# Designing an antibody Fv against a Rhodobacterales acetyltransferase

Target acetyltransferase: MSAPAAPGQPVLTYRPLGPADAPRLHEIGSDWAVVRQLGGWPWPPDRAFTESRSKPYEGGEGFVWGVFEGGRLVGSVGVTRREIGYMFDLADRGRGIARAAVDAAIGFAFASWDWPEIRATTWADNPASARVLARAGFVHWSTRYERSKARRLPVLLHRHRLTRARWEAGR

Starting Fv, numbered sequentially along each chain: VH: EVKLQESGGGLVQPGGSMKLSCVASGFSIYFAFLSWVRQSPEKGLEWVAEIKPKAGKYATHYAESVKGKFIISRDDSKSRLYLQMNSLRAEDTGIYYCVLNDNVYLYFAYWGQGTSVTVSS VL: DIQLTQSPAFMAASPGEKVTITCSVSSSVSTRFFHWYQQKSETSPKPWIYGASKLASGVPVRFSGSGSGTSYSLTISSMEAEDAATYYCQQSSQYPYTFGGGTKLEIK

Modelled complex:
């Protein structure tokens, strides 16, 4: 399911992840430059963990999409526990994929549930992700040290939020 | 390629019932917001009903003119959307379209070709 | 219910003329949830402009959309014969989703 893309924007499709996606998802999750910017992905790469994420989300409210371009998995986006998270292949960055996927995920989440807001986090040394969130309407509201799972040390974490009212008003 | 194909229309007498079906292909409807929209020369385009995906607990919404007599439903395993229409009246006459909502802007992004419903004696 | 009132209901334009079709909304809606559709005889409507100003796939750049709140417009910078159609505005801000009555545009 996807909307027609505007000229010059990526054409993306979204579906649940499944077991056949595990090898490609593991490739993406085996790149330190990607994983160090995530909160919930292990380092060193753990195939069993990747396989556990290569199935439809089953945790109640929320969802996780595989993100595809031309049938090729380029990353994932999801909103679980009212928090958006995403990861994308480094080779596919700079083409507006994260921006398009985040916009689509936010719209789906607010249309599916009556949540008053969606939350997000970014490590302070990831300004590209913070810009994606800012363009989607998220507002930075807090920063604190949190232990990074992948880096195994405290790192400054920015906390962001997007209220339903702000999303409905547009940006 | 996204395709939506309606079926089940035709001629029905006032007070009668009819069930419309829509088959989706080229995408999974698992995350789709699906609607029926109808059109008549007298009233133009009119949104009829929406059904949310499983994530939205299949919640339904109806236009006031059809509440209590139409029932929207879906079968994700068969990639189908349905509209059960009861207690039909002449004002229900029109072309009925199966439509897919966009996730971001919620416009009707894809339309089927429509199936004609005529309520007449 | 949010009512959408289109003006004019009918319009003819010569090739090359600028065309503006307006849609008045009975209560304020977000530009994100305001849209236009084009429909030609014997076919289903096509998304044309979404989010007030964004062109759907395949829509010529001579089309543009603008507006906010309660007043929206669709503009054709230079009318062409293929632009003859009925145009509908639509809002998806609140249930029930509603359409305007349409503007039938003919080539002269």
């Amino acid at each position: 399911m996807s909307a027609p893309a505007a000229p010059g924007q990526p054409v993306l499709t979204y579906r649940p992840l499944g077991p056949a996606d595990a090898p490609r998802l593991h490739e993406i999750g085996s790149d330190w430059a990607v994983v160090r910017q995530l909160g919930g992905w292990p380092w060193p790469p753990d195939r069993a963990f990747t396989e556990s994420r290569s199935k439809p989300y089953e945790g109640g409210e929320g969802f996780v999409w595989g993100v595809f371009e031309g049938g090729r998995l380029v990353g994932s986006v999801g909103v679980t526990r009212r928090e958006i998270g995403y990861m994308f292949d480094l080779a596919d960055r700079g083409r507006g994929i994260a921006r398009a996927a985040v916009d689509a995920a936010i719209g789906f989440a607010f249309a599916s549930w009556d949540w008053p807001e969606i939350r997000a986090t970014t490590w302070a040394d990831n300004p590209a992700s913070a810009r994606v969130l800012a363009r989607a309407g998220f507002v930075h509201w807090s920063t604190r040290y949190e232990r990074s799972k992948a880096r195994r040390l405290p790192v400054l974490l920015h906390r962001h939020r997007l209220t339903r009212a702000r999303w409905e008003a547009g940006r | 390629e996204v395709k939506l194909q309606e079926s089940g229309g035709g001629l029905v007498q006032p007070g009668g019932s009819m069930k419309l079906s829509c088959v989706a292909s080229g995408f999974s409807i698992y995350f789709a917001f699906l609607s029926w929209v109808r059109q008549s020369p007298e009233k133009g385009l009119e949104w009829v009903a929406e059904i949310k995906p499983k994530a939205g607990k299949y919640a339904t919404h109806y236009a006031e003119s059809v509440k209590g007599k139409f029932i929207i439903s879906r079968d994700d395993s068969k990639s189908r959307l349905y509209l059960q229409m009861n207690s039909l009246r002449a004002e229900d006459t029109g072309i009925y379209y199966c439509v897919l909502n966009d996730n971001v802007y919620l416009y009707f992004a894809y339309w089927g070709q429509g199936t004609s419903v005529t309520v007449s004696s | 219910d949010i009512q959408l009132t289109q003006s004019p209901a009918f319009m003819a334009a010569s090739p090359g003329e600028k065309v503006t079709i307006t849609c008045s909304v009975s209560s304020s809606v977000s530009t994100r949830f305001f849209h236009w559709y084009q429909q030609k005889s014997e076919t289903s409507p096509k998304p044309w402009i979404y989010g007030a100003s964004k062109l759907a796939s395949g829509v010529p750049v001579r089309f543009s959309g603008s507006g906010s709140g309660t007043s929206y417009s669709l503009t054709i910078s230079s009318m062409e014969a293929e632009d003859a159609a009925t145009y509908y505005c639509q809002q998806s801000s609140q249930y029930p989703y509603t359409f305007g009555g349409g503007t039938k545009l003919e080539i002269k």

All structures and binding outcomes here are computed, not measured.

## The light-chain CDR1 loop

Q: Is the light-chain R32E mutant an improvement over the starting design for binding the target?

A: No, it is a predicted step backward. The substitution reverses a charge, replacing a long hydrogen-bond donor with a shorter acceptor. Neither design has a reliable position on the target, so no particular contact can be blamed. The starting design remains the current lead.

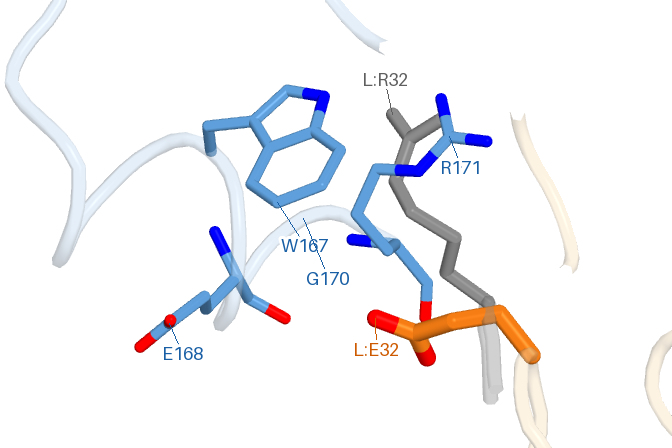
Light-chain R32E, with the old side chain gray, the new one orange, and target Trp167, Glu168, Gly170 and Arg171 blue. Throughout, dashed lines are the polar contacts of just the one model drawn; the description keeps to bonds found in a majority of the models.

## The heavy-chain CDR1 and CDR2 loops and their neighbours

Q: Were the binder to carry heavy-chain F31N + light-chain S30F, how would it fare against the target?

A: Likely worse than the current lead, by prediction. One CDR1 trades an aromatic ring for a polar amide, while the other gains a ring. The binding mode stays uncertain, and the two effects cannot be separated.

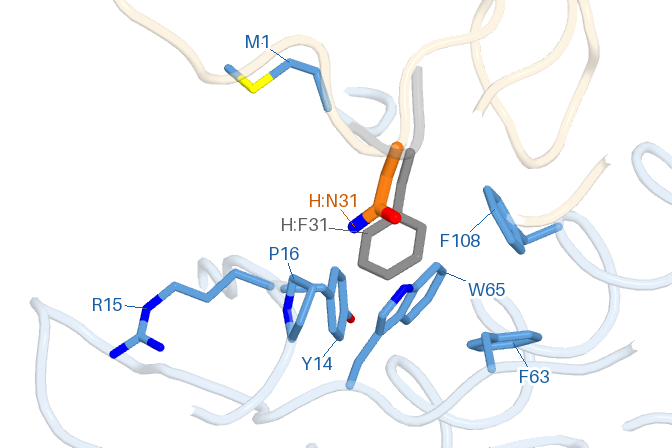
Heavy-chain F31N with target residues including Arg15, Pro16, Trp65 and Phe108.

Q: Does heavy-chain A55Y + Y110F favour or disfavour binding?

A: It is predicted to disfavour binding. CDR2 gains a bulky phenol and CDR3 loses a hydroxyl, but without a dependable model of the complex, the cause is unclear.

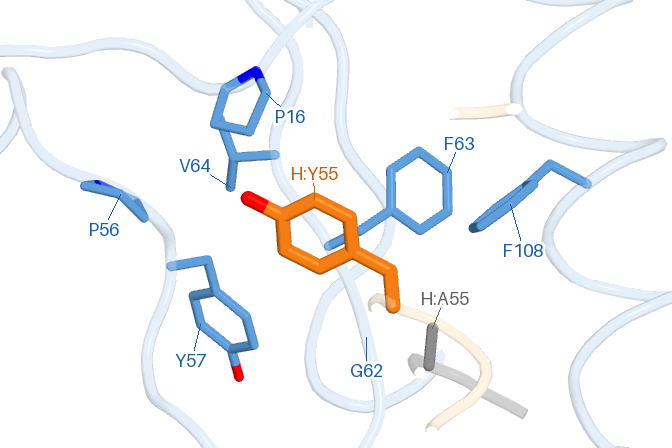
Heavy-chain A55Y with target residues including Gly62, Phe63, Val64 and Phe108.

Q: If we swap in heavy-chain P53K + G56Y, does the binder hold onto the target any differently?

A: Yes, its predicted hold weakens. Proline restricts the backbone and glycine permits unusual turns, so replacing both may reshape CDR2. There are no trustworthy contacts to confirm this.

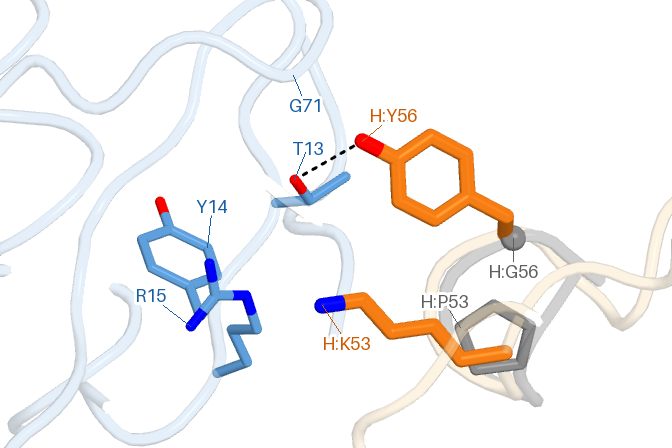
Heavy-chain P53K + G56Y, with the old binder laid onto the new pose, and target Thr13, Tyr14, Arg15 and Gly71.

Q: Is heavy-chain F31M + G56Y an improvement over the current lead?

A: No, predicted binding falls. Methionine keeps heavy-chain position 31 hydrophobic but gives up the flat ring, and tyrosine again adds bulk to CDR2. The mutant finds no clear site, and either substitution could be responsible.

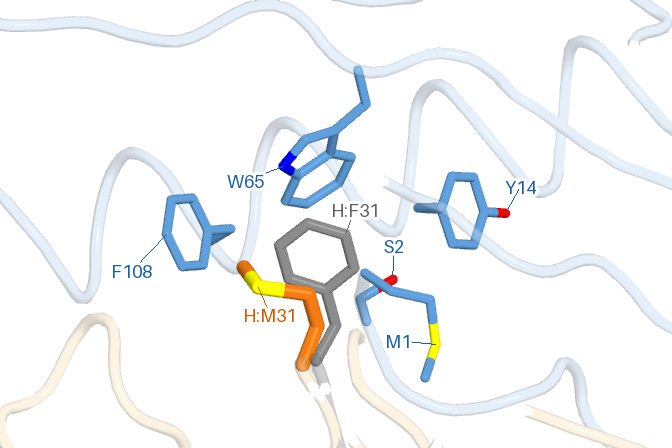
Heavy-chain F31M, with the old binder laid onto the new pose, and target residues including Tyr14, Trp65 and Phe108.

Q: How would the binder fare carrying heavy-chain F31L alone?

A: It is expected to fare worse. Leucine is hydrophobic too, so this single substitution suggests that the size or flat shape of heavy-chain Phe31 matters. The placement is too uncertain to say what the ring touches.

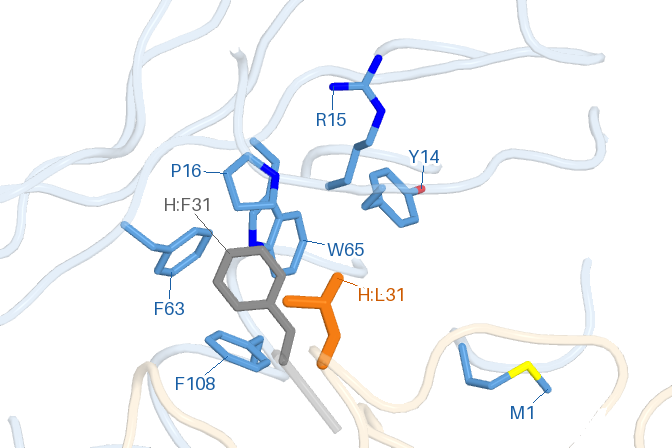
Heavy-chain F31L with target residues including Pro16, Phe63, Trp65 and Phe108.

Q: Does heavy-chain F31A + G56S favour or disfavour binding?

A: It disfavours computed binding. The ring shrinks to a methyl group, and serine limits the backbone freedom of CDR2. This fits the leucine result, although the substitutions are paired and the interface is unresolved.

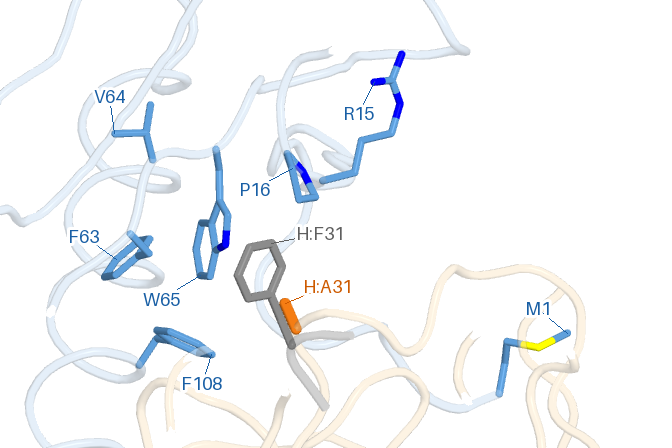
Heavy-chain F31A with target residues including Arg15, Pro16, Trp65 and Phe108.

Q: With heavy-chain Y30Q + Y107W swapped in, does the binder hold on any differently?

A: Yes, it is predicted to lose hold. CDR1 exchanges a ring for a flexible amide, and CDR3 takes a larger ring. No settled binding mode emerges to explain the decline.

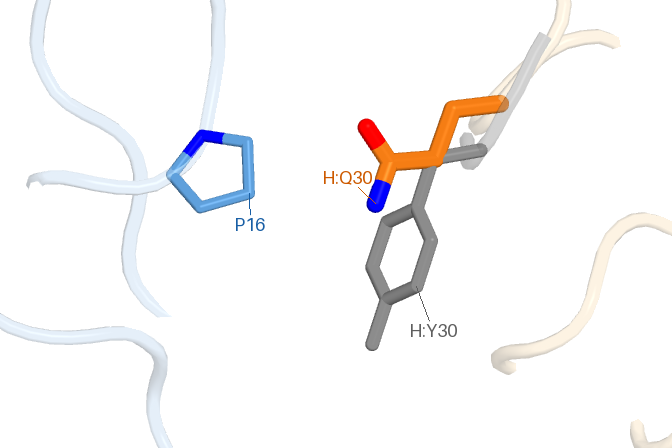
Heavy-chain Y30Q with target Pro16.

Q: Does heavy-chain F31S + light-chain S30Y improve on the current lead?

A: No, it is a step backward in modelled binding, again without a reliable placement. Every mutant lacking heavy-chain Phe31 has done worse, though here the added light-chain tyrosine may contribute. None of the substitutions so far is carried forward.

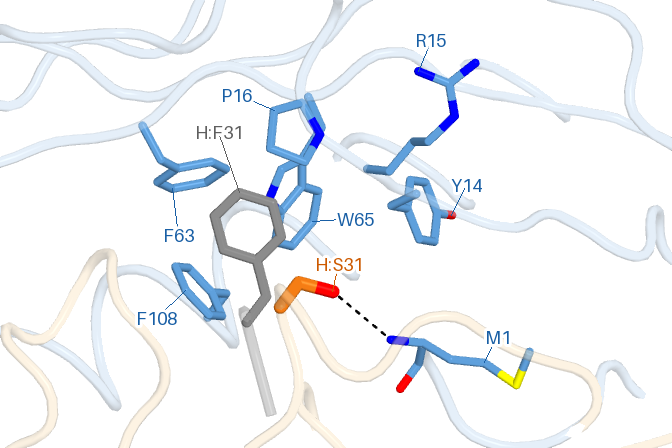
Heavy-chain F31S with target residues including Tyr14, Pro16, Trp65 and Phe108.

## The heavy-chain CDR3 loop and the adjacent light chain

Q: Were the binder to carry heavy-chain N103V, how would it fare relative to the current lead?

A: Far better, according to the prediction. The binder now takes a defined position, with heavy-chain Val103 resting against Ala104, Gly107 and Phe108 on a target helix. Alanine and glycine leave a shallow, nonpolar surface beside the phenylalanine ring. Valine can plausibly cover it snugly, whereas asparagine would have to shed water with few hydrogen bonds in return. This mutant becomes the current lead.

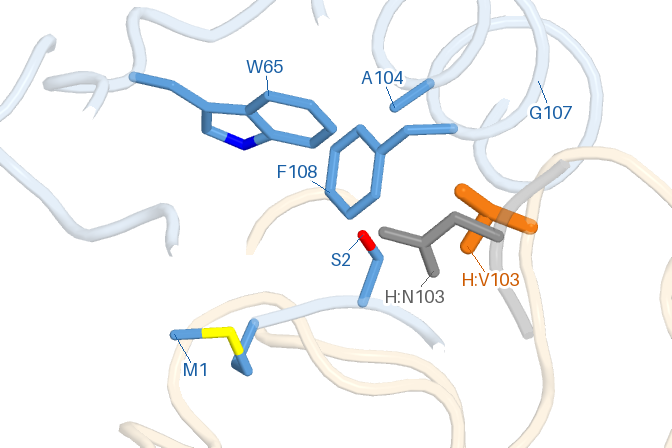
Heavy-chain N103V with target residues including Ala104, Gly107 and Phe108.

Q: Does adding light-chain Y50I + L55Y favour or disfavour binding?

A: It favours predicted binding. Light-chain Tyr50, in the framework, only grazes target Ala6, and isoleucine there makes no consistent contact. In light-chain CDR2, the old Leu55 and the new Tyr55 both just brush target Pro7. These faint contacts do not explain the gain, and neither substitution can take the credit alone. Both join the current lead.

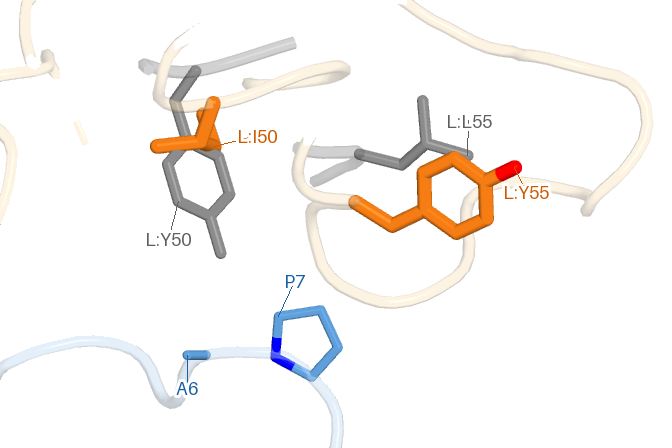
Light-chain Y50I + L55Y with target Ala6 and Pro7.

Q: If we swap in heavy-chain V103G + light-chain F33A, does the binder's hold change?

A: Yes, its predicted hold is far weaker. In the current lead, heavy-chain Val103 nestles against target Met1, Ala104, Gly107 and Phe108, while light-chain Phe33, in CDR1, lies against target Trp167 and Glu168. The mutant no longer has a well-defined position. Stripping hydrophobic bulk from two patches is the probable cause, though each one's share is unknown. Neither substitution is kept.

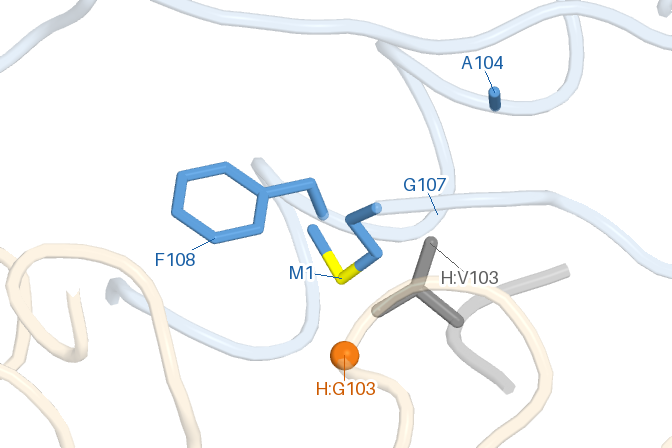
Heavy-chain V103G with target Met1, Ala104, Gly107 and Phe108.

Q: Is heavy-chain D102I an improvement over the current lead?

A: No, it is a large predicted step backward. Heavy-chain Asp102 only skims target Ala3 and Pro4, and isoleucine sits more firmly against Ala3. Heavy-chain Val103 also gains target Ala111, and heavy-chain Tyr107 gains target Pro4. However, Val103 leaves target Ala104, and target Met1 loses both its packing with heavy-chain Phe27 and its backbone hydrogen bond with heavy-chain Ser28.

The aspartate may support a loop arrangement that accommodates the target's N-terminus, so a residue with little direct contact can still matter. It stays in the current lead.

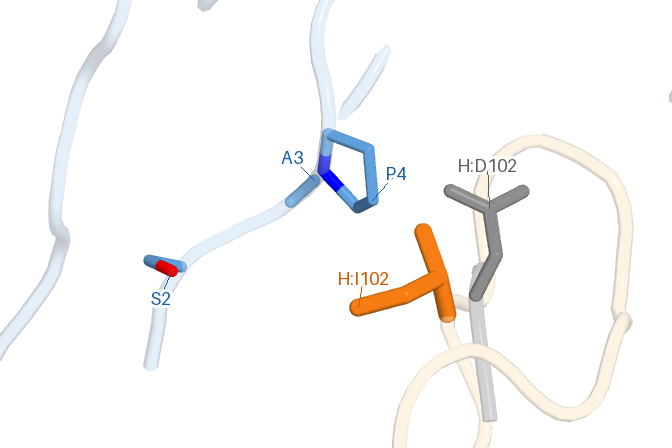
Heavy-chain D102I with target Ser2, Ala3 and Pro4.

## Heavy-chain loops along the target helix

Q: Were the binder to carry heavy-chain A55V, how would it fare?

A: It is expected to be on par with the current lead. At this CDR2 position, alanine and valine both lean on target Phe108 and Trp113 and hydrogen-bond through their backbone to Trp113. The extra methyl groups find no new partner, and heavy-chain Phe27 loses contact with target Met1. Alanine seems sufficient and is retained.

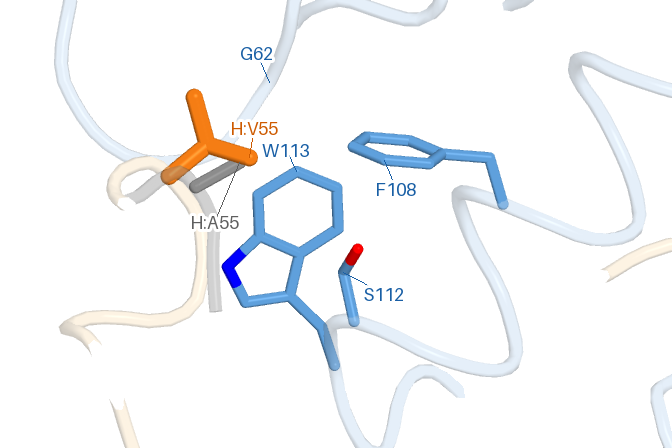
Heavy-chain A55V with target Gly62, Phe108, Ser112 and Trp113.

Q: Does heavy-chain G56P favour or disfavour binding?

A: It is predicted to favour binding. Heavy-chain Gly56 hardly reaches target Ser112, whereas the proline ring fits against both Ser112 and Trp113 at the end of the helix. Heavy-chain Ala55 loses its backbone hydrogen bond to target Trp113, but the added packing, perhaps with a stiffer loop, appears to outweigh that. Tyrosine and serine at position 56 came with other substitutions in the starting design, so they offer no direct comparison. G56P joins the current lead.

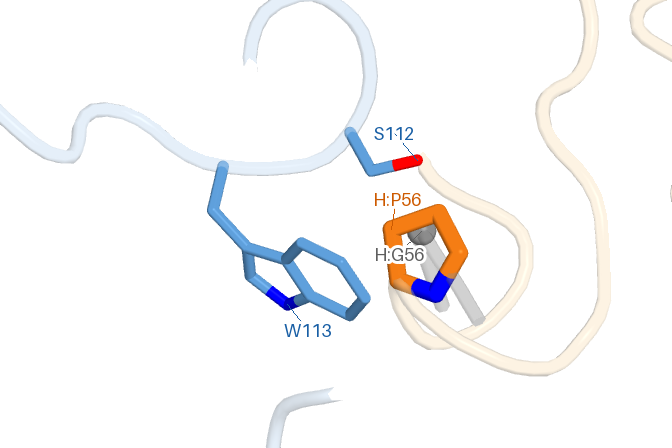
Heavy-chain G56P with target Ser112 and Trp113.

Q: If we swap in heavy-chain V104M, does the binder hold on any differently?

A: Not really; predicted binding is about the same. Both side chains at this CDR3 position rest on target Asp103 and Ala104, so methionine's extra length seems to add little. Nearby, heavy-chain Val103 trades target Ala104 for Ala111, and heavy-chain Ala109 loses target Pro4. The current lead keeps its valine.

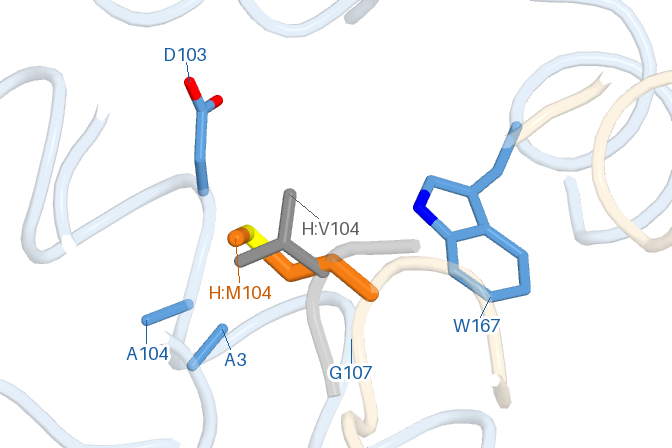
Heavy-chain V104M with target residues including Asp103, Ala104 and Gly107.

## The whole interface

The best design overall carries heavy-chain G56P + N103V and light-chain Y50I + L55Y. It is predicted to bind far better than the starting design, through a confidently modelled interface.

Final sequence: VH: EVKLQESGGGLVQPGGSMKLSCVASGFSIYFAFLSWVRQSPEKGLEWVAEIKPKAPKYATHYAESVKGKFIISRDDSKSRLYLQMNSLRAEDTGIYYCVLNDVVYLYFAYWGQGTSVTVSS VL: DIQLTQSPAFMAASPGEKVTITCSVSSSVSTRFFHWYQQKSETSPKPWIIGASKYASGVPVRFSGSGSGTSYSLTISSMEAEDAATYYCQQSSQYPYTFGGGTKLEIK

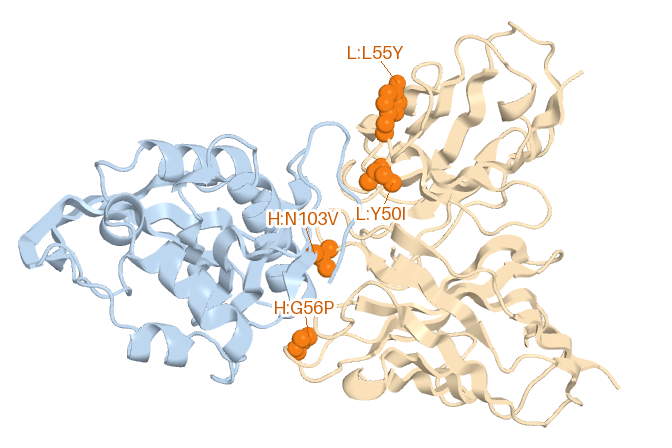
The final complex, with the target pale blue, the binder pale orange, and side chains that differ from the start as orange spheres.

The predictions favour compact, nonpolar side chains along the target helix. The clearest case is valine at heavy-chain position 103, covering target Ala104, Gly107 and Phe108. Proline at heavy-chain position 56 extends the packing to target Ser112 and Trp113. Heavy-chain Ala55 and Val104 suffice, as valine and methionine, respectively, bring no gain.

Around this core, the predictions favour an aromatic ring at heavy-chain position 31, against target Arg15, Pro16, Trp65 and Phe108. They also prefer arginine to glutamate at light-chain position 32, plausibly because it can hydrogen-bond to the backbone of target Trp167 and Gly170, beside acidic Glu168. Light-chain Phe33 covers Trp167 and Glu168 in the same patch. Light-chain Ile50 and Tyr55 are favoured as a pair, for reasons that remain unclear.

To preserve predicted binding, avoid replacing heavy-chain Phe31, reversing the charge of light-chain Arg32, or trimming heavy-chain Val103 and light-chain Phe33 together. Keep aspartate rather than isoleucine at heavy-chain position 102, where extra local packing comes at the cost of the modelled backbone hydrogen bond between heavy-chain Ser28 and target Met1.